# A nanobody against SpoVG

The starting design was a nanobody that had no well-defined position on its target, the putative bacterial septation protein SpoVG. All structures and binding outcomes here were computed, not measured.

Target sequence: MEITEIRIHLRNEERLKAFATVTFDNTFVVHNMKIVNGNKGLIVCMPSRKIKDGTYKDIAHPITNEFRSKLENAVIKEYEKALKEQGSSAAAQKK

Starting nanobody: QVQLVESGGGLVQVGGSLRLSCVVSGSIFSGDRMGWYRQAPGKRREMVADIYRDYFDDYAGSVKGRFTISRDNAKKTSYLQMNNVKPEDTGVYYCRLLYYDDYWGQGTQVTVSS

Computed backbone of the complex, before any changes:
């Protein structure tokens, strides 16, 4: 299973850094992944739905540790790239 | 086919410590959210702590500073370290895994005696 496209939508909040949309094998897309600043650094949270007792359940997620690591590393790498590109355009936003 | 087995419950004196363990068995373990819940006699089951991956941990106000949740993904195990226990911590403690389905363990009794 290949990760074929990652789109980052920056939020730049204290904990919620960005949303990510990830396309697999050029055939399947998952929206609303989140890049979040956790206690031990950045993590990628899967899209989730609030359930009856007020907690959250992931609605799409990896089922192997190997693929979870591959996905998270790829999304964080793309997030860091998007940050670098935003920094390059920051002077233009000073109006 | 996913099963959760709690252990480590028992009798503990006020101010004492106890460590609960929850082992997840089955063909898969990539659940992002694990938790510990408790139910005292005559009360609703309440969240005690939960952990997202091994990065975010959150606690009920009544246990904050005294209890610590952790997980070891290689061992498929969640832990609840209970320190400075109080009588109101008495109850049945349940491990929870939110994954394909909502999985619960059978529960382990914790009794705090003075």
């Amino acid at each position: 299973m290949e990760i074929t496209e990652i789109r980052i939508h920056l939020r730049n909040e204290e904990r919620l850094k960005a949303f990510a949309t990830v396309t697999f094998d050029n055939t399947f897309v998952v929206h609303n992944m989140k890049i979040v600043n956790g206690n031990k650094g950045l993590i990628v949270c899967m899209p989730s739905r609030k359930i009856k007792d007020g907690t959250y359940k992931d609605i799409a997620h990896p089922i192997t540790n190997e693929f979870r690591s591959k996905l998270e590393n790829a999304v964080i790498k793309e997030y860091e790239k998007a940050l670098k590109e935003q920094g390059s355009s920051a002077a233009a936003q000073k109006k | 086919q996913v099963q959760l087995v709690e252990s480590g419950g028992g009798l503990v004196q006020v101010g004492g410590s106890l460590r609960l363990s929850c082992v997840v068995s089955g063909s898969i373990f990539s659940g992002d959210r694990m938790g510990w819940y408790r139910q005292a006699p005559g009360k609703r089951r309440e969240m005690v702590a939960d952990i997202y991956r091994d990065y975010f941990d959150d606690y009920a106000g009544s246990v904050k500073g005294r209890f610590t949740i952790s997980r070891d993904n290689a061992k498929k195990t969640s832990y609840l370290q209970m320190n400075n226990v109080k009588p109101e911590d008495t109850g049945v403690y349940y491990c929870r895994l939110l994954y394909y389905d909502d999985y619960w363990g059978q529960g382990t009794q914790v009794t705090v005696s003075s």

Residues are numbered sequentially along each chain, not by an antibody scheme.

## CDR1 and CDR2

Trial 1 introduced F29Q in CDR1 and F56V in CDR2. Predicted affinity rose, and both were kept. The binder now settled into place: its Gln29 lay against target Thr64 and hydrogen-bonded to Asn65 through its backbone, while its Val56 grazed target Arg15. Neither substitution could be credited alone.

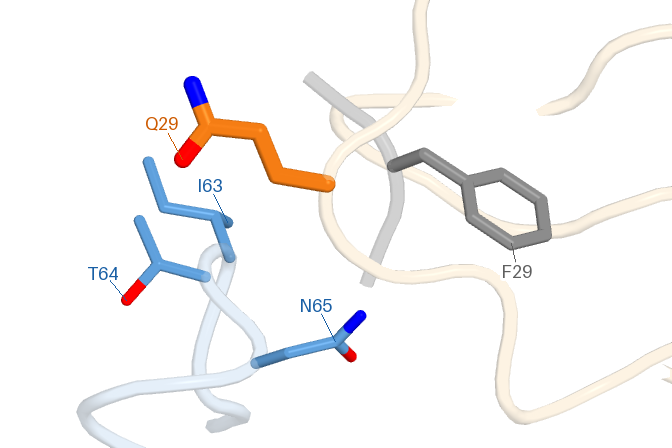
F29Q near target Ile63, Thr64 and Asn65, with the old side chain gray, the new one orange and target residues blue. Throughout, dashed lines are the polar contacts of just the one model drawn; the text counts only contacts that most of the models share.

## Charged contacts around target Tyr56 and Asp58

Trial 2's R33S/D58W/Y99F variant looked like a far worse binder in the model than the best design so far. Its placement became uncertain. Binder Arg33 had formed a salt bridge with target Asp58, and binder Asp58 another with target Lys50; neutral replacements could preserve neither.

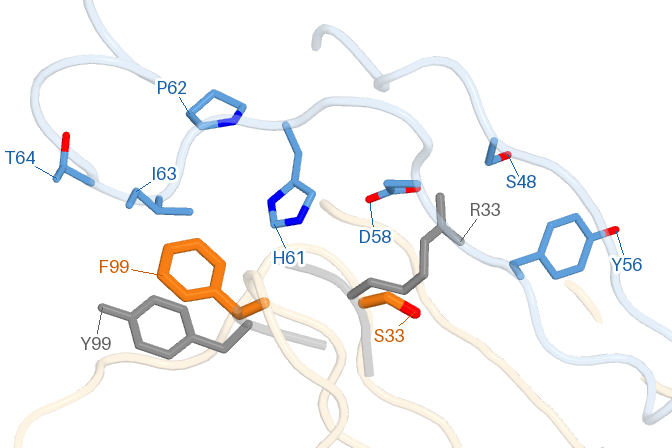
R33S and Y99F, overlaid on the earlier pose, near target Tyr56, Asp58 and His61.

Trial 3 combined R33K, D58W and D102M. The model said they greatly weakened the interface, and it found no reliable pose. Lysine kept the charge at binder position 33, but the binder's salt bridges to target Lys50 and Lys57, from Asp58 and Asp102, were removed.

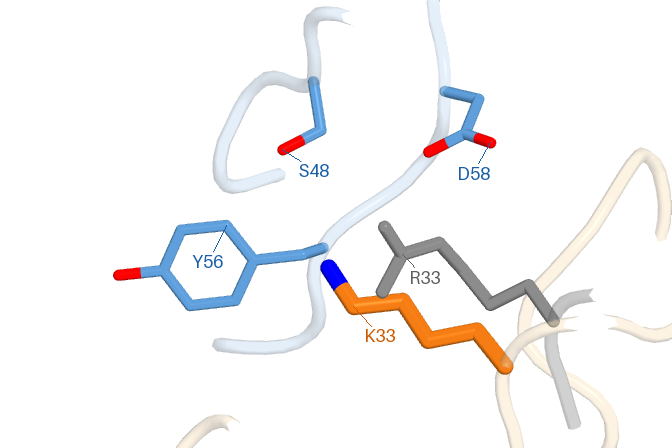
R33K near target Ser48, Tyr56 and Asp58.

In simulations, trial 4's R33Q/R53L/D102V variant was predicted to bind far less favorably, with no settled position. The original side chains had paired with target Asp58, Glu72 and Lys57, respectively. Neutralizing them together probably left too little to orient the binder.

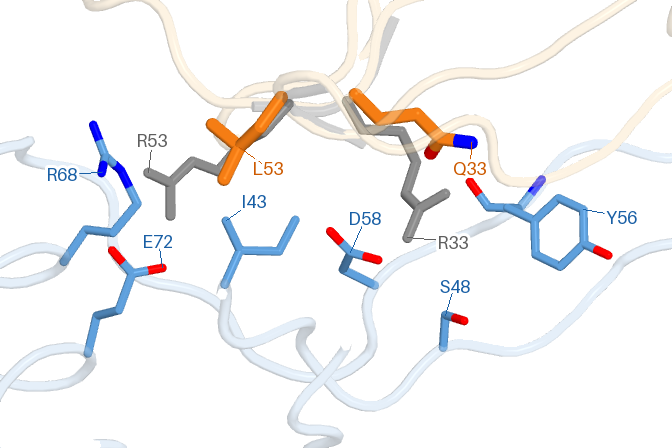
R53L and R33Q, overlaid on the earlier pose, near target Ile43, Asp58, Arg68 and Glu72.

## The target strand at Ile43 to Cys45

Trial 5 made D50S, Y52R and Y55V in CDR2. Predicted affinity fell, and the pose became unclear. Binder Asp50 had rested on target Tyr56, binder Tyr52 on target Ile43 and Cys45, and binder Tyr55 on target Arg15 and Val36. Losing both rings plausibly cost much of that packing.

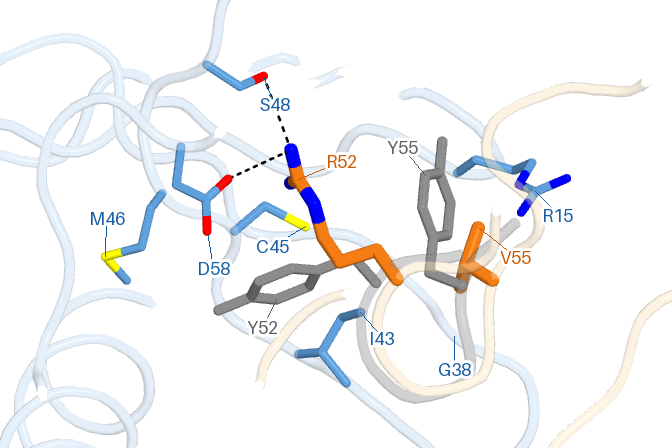
Y52R and Y55V near target Arg15, Ile43 and Cys45.

Trial 6's D32N/R53Y/D58N variant looked like a better binder in the model and became the best design so far. The pose shifted. Binder residue 32 traded a salt bridge with target Arg68 for hydrogen bonds to target Asp58 and His61. Binder Tyr53 hydrogen-bonded to target Arg68, where arginine had set like charges together, so relieved repulsion may have helped. Binder Tyr52 gained hydrogen bonds to target Asp58 and the Met46 backbone. The salt bridges from binder positions 33, 53 and 58 all disappeared, suggesting this pose could do without them.

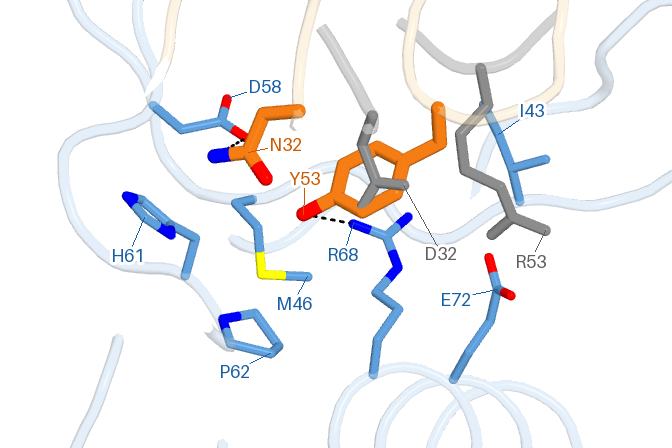
R53Y and D32N near target Asp58, His61, Arg68 and Glu72.

## CDR1 beside target Asn65

Trial 7 paired Q29Y with G31P. The model said they weakened the interface. Binder residue 29 swapped its backbone hydrogen bond to target Asn65 for packing, and the previously unengaged residue 31 only brushed Asn65. Losing that bond may have mattered.

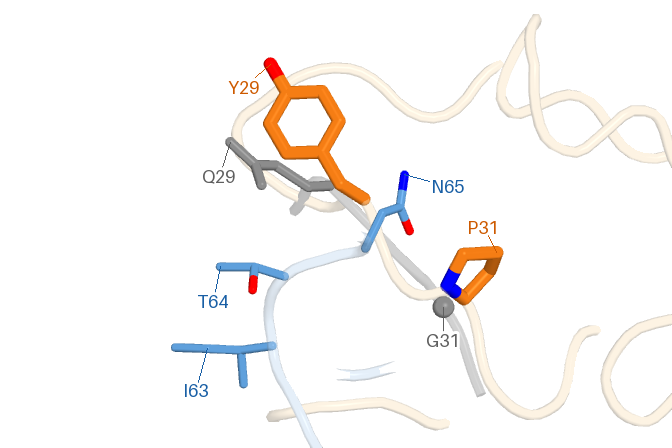
Q29Y and G31P near target Ile63, Thr64 and Asn65.

## CDR3 and its neighbors along target Lys57 to Ile63

In simulations, trial 8's Y55V/Y100S variant was predicted to bind less favorably. Binder Val55 only skimmed target Ile43, which tyrosine had covered. Binder Ser100 kept the backbone bond to target Lys57 and added a hydrogen bond to His61, but lost the packing on Ile63. The new bond apparently did not repay the lost surface.

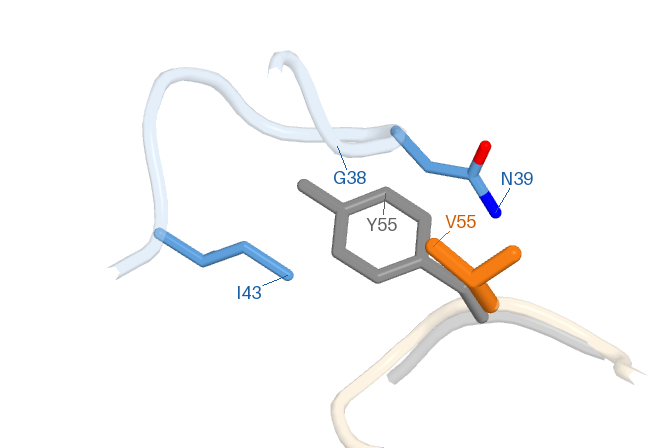
Y55V near target Gly38, Asn39 and Ile43, with the old binder overlaid on the new pose.

Trial 9 made L98F, Y99G and Y100E. Predicted affinity dropped sharply, and no dependable pose remained. Binder Leu98 had nestled against target Ile51, Thr55 and Lys57, while the two tyrosines had covered target His61 and Ile63. Crowding the first site while stripping the others may explain the drop.

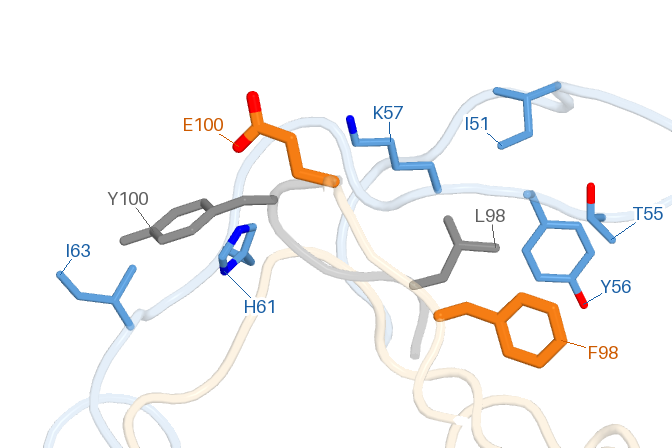
L98F and Y100E near target Ile51, Lys57, His61 and Ile63.

Trial 10's Y53H/Y99H/Y100S variant looked like a worse binder in the model. Binder residue 53 left target Arg68 for Ile43, and binder His99 still touched target His61. Binder Ser100 again bonded to that histidine at the expense of Ile63 packing. Binder Tyr52 also lost both hydrogen bonds, so the cost may have spread beyond the substituted sites.

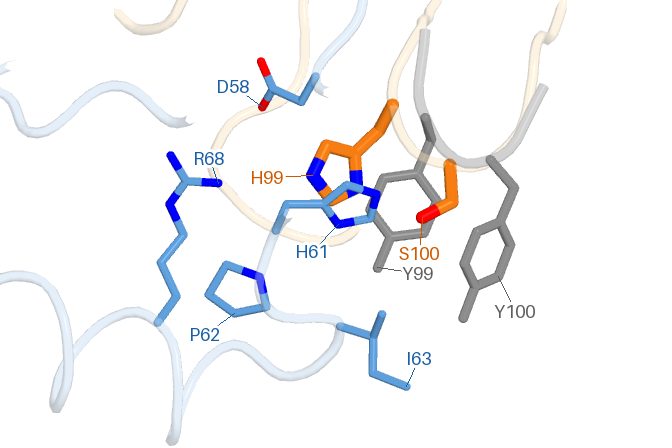
Y99H and Y100S near target His61, Pro62 and Ile63.

Trial 11 combined N32L, D57Y and L98Y. The model said they greatly weakened the interface, leaving the binder's position unresolved. Leucine could not reproduce binder Asn32's hydrogen bonds to target Asp58 and His61, and a ring at binder position 98 may again have been too bulky. Binder Asp57 had only grazed target Arg15.

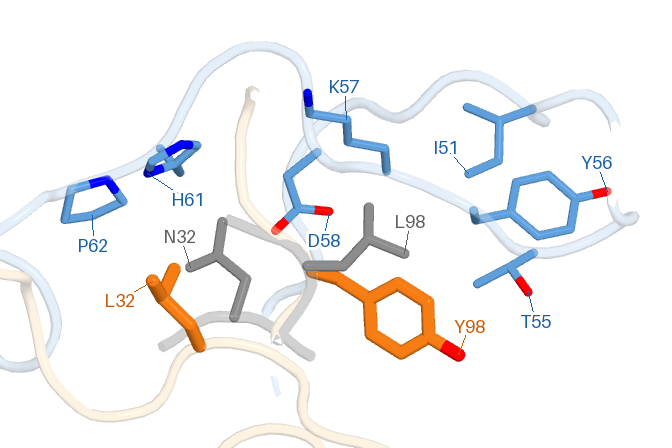
L98Y and N32L, overlaid on the earlier pose, near target Ile51, Lys57, Asp58 and His61.

In simulations, trial 12's Y55F/R96S/D101P variant was predicted to bind far less favorably and had no clear pose. Binder Tyr55 had lain on target Ile43, and binder Asp101 had scarcely reached target Lys57. Likelier causes were the loss of binder Arg96's salt bridge to target Asp53 or proline's restriction of CDR3.

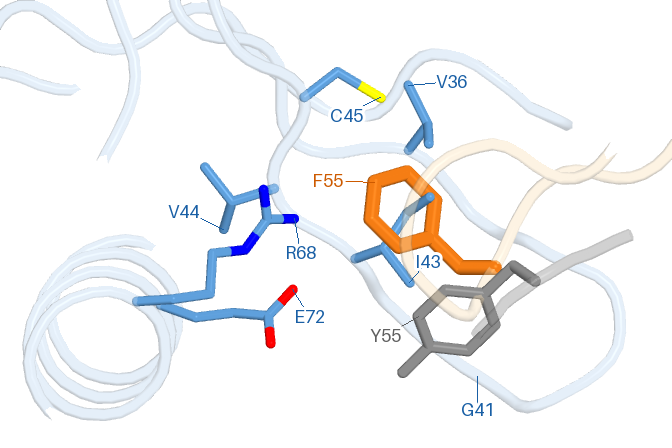
Y55F, overlaid on the earlier pose, near target Val36, Ile43 and Cys45.

## Contacts across the three loops

Trial 13 introduced S30Y, Y55L and Y99F. Predicted affinity rose, and all three were carried forward. Binder residue 30 exchanged a hydrogen bond to target Asn65 for ring packing. Binder Leu55 kept the contact with target Ile43, and binder Phe99 reached target Ile63 as well as His61. Broader packing was a plausible reason.

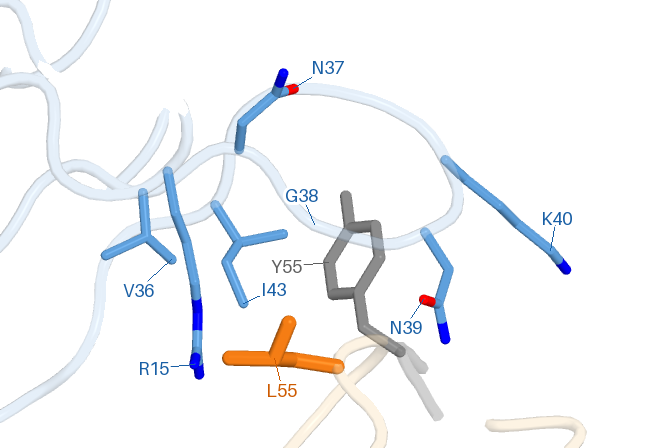
Y55L near target Arg15, Gly38 and Ile43.

Trial 14's N32D/D54F/V56P variant looked like a far worse binder in the model, with no consistent placement. Binder Asn32 had hydrogen-bonded to target Asp58, where an aspartate could be repelled in this pose. Binder residues 54 and 56 had made only glancing contacts, though their replacements might have distorted CDR2.

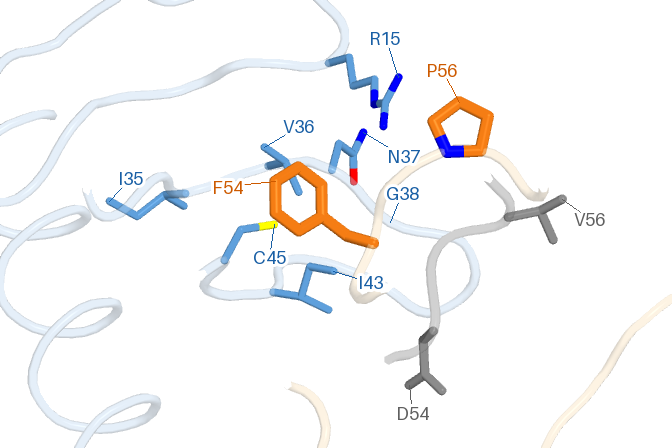
D54F and V56P, overlaid on the earlier pose, near target Arg15, Gly38 and Ile43.

Trial 15 combined Y52W, D57S and Y100D. The model said they greatly weakened the interface, and the binder docked differently. Binder Trp52 lay against target Met46, Asp58, His61 and Pro62 without tyrosine's hydrogen bonds. Binder residue 57 lost a salt bridge with target Arg15, and binder residue 100 left target Lys57 and Ile63 for a backbone bond to Arg15. The larger ring evidently did not offset these losses.

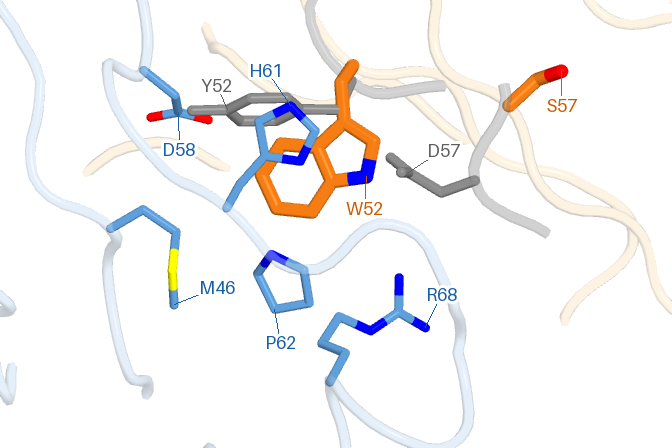
Y52W and D57S near target Met46, Asp58 and His61, with the old binder overlaid on the new pose.

In simulations, trial 16's G31P/L55Y/F99Y variant was predicted to bind more favorably and became the best design so far. Restored binder Tyr55 lay against target Gly38 and Ile43 and hydrogen-bonded to Arg15, which leucine's side chain could not do. Binder Tyr99 kept phenylalanine's contacts, although binder Asn32 lost some packing. Binder Pro31 made no lasting contact; it might have stiffened CDR1, but it had also been in the trial 7 variant, whose predicted affinity fell.

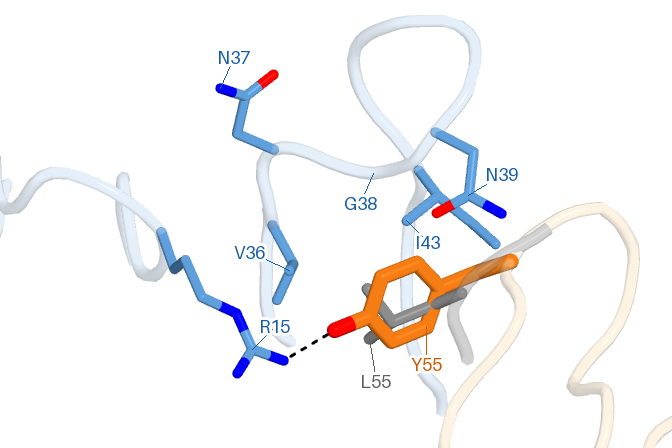
L55Y near target Arg15, Gly38 and Ile43.

Trial 17 made Q29Y, N32S and V56L. Predicted affinity fell sharply. Binder Tyr29 gained contacts with target Asn65 and Arg68, binder Ser32 kept the bond to target Asp58, and binder Leu56 lost a faint touch on target Asn39. These changes did not explain the drop. It may have arisen elsewhere: binder Tyr30 left target Asn65, and binder Tyr52 lost its hold on target Cys45 and Met46.

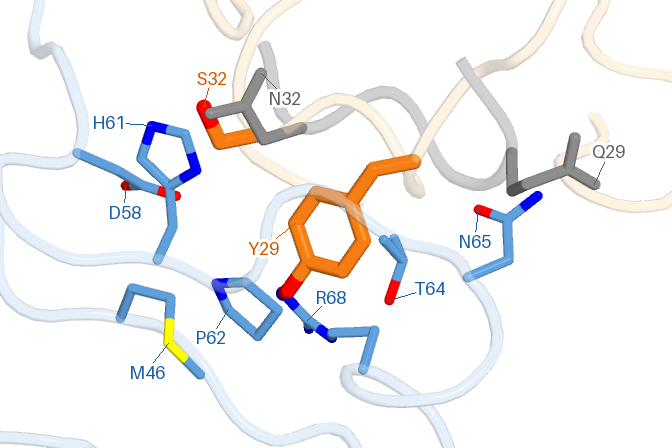
Q29Y and N32S near target Asp58, Asn65 and Arg68, with the old binder overlaid on the new pose.

## The whole interface

The trial 16 design was the best overall, predicted to bind far better than the start and with a well-defined interface. It carried F29Q, S30Y, G31P, D32N, R53Y, F56V and D58N.

Final nanobody: QVQLVESGGGLVQVGGSLRLSCVVSGSIQYPNRMGWYRQAPGKRREMVADIYYDYVDNYAGSVKGRFTISRDNAKKTSYLQMNNVKPEDTGVYYCRLLYYDDYWGQGTQVTVSS

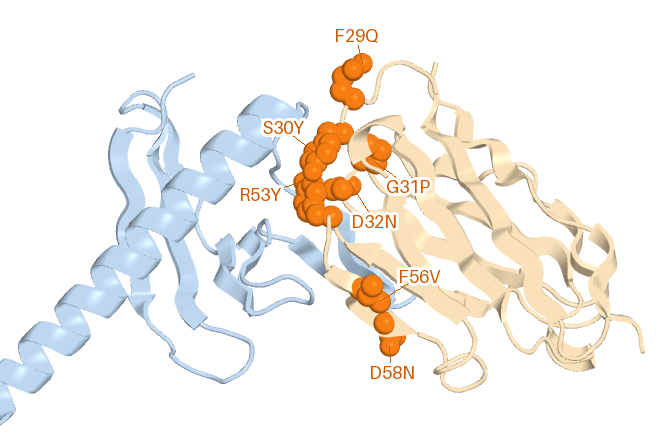
The final complex, with the target pale blue, the binder pale orange and side chains that differ from the start as orange spheres.

The predictions favored aromatic packing secured by a few polar contacts, although no substitution was tested alone. In CDR2, they favored Tyr52 against target Cys45, bonding to Asp58 and the Met46 backbone; Tyr53 against target Arg68; and Tyr55 on target Ile43, bonding to Arg15, with leucine also tolerated there. In CDR1, they favored Tyr30 across target Thr64, Asn65 and Arg68, and neutral Asn32 bonding to target Asp58. In CDR3, they favored Arg96 opposite target Asp53, Leu98 against target Ile51 and Lys57, tyrosine or phenylalanine at 99 over target His61 and Ile63, and Tyr100 with its backbone bond to target Lys57.

They disfavored combinations that replaced binder Tyr52 or Asn32, put a ring at binder position 98, shrank or charged position 100, or placed tyrosine at 29 or valine at 55. Variants that removed several salt bridges at once without adding compensating contacts were also predicted to bind poorly.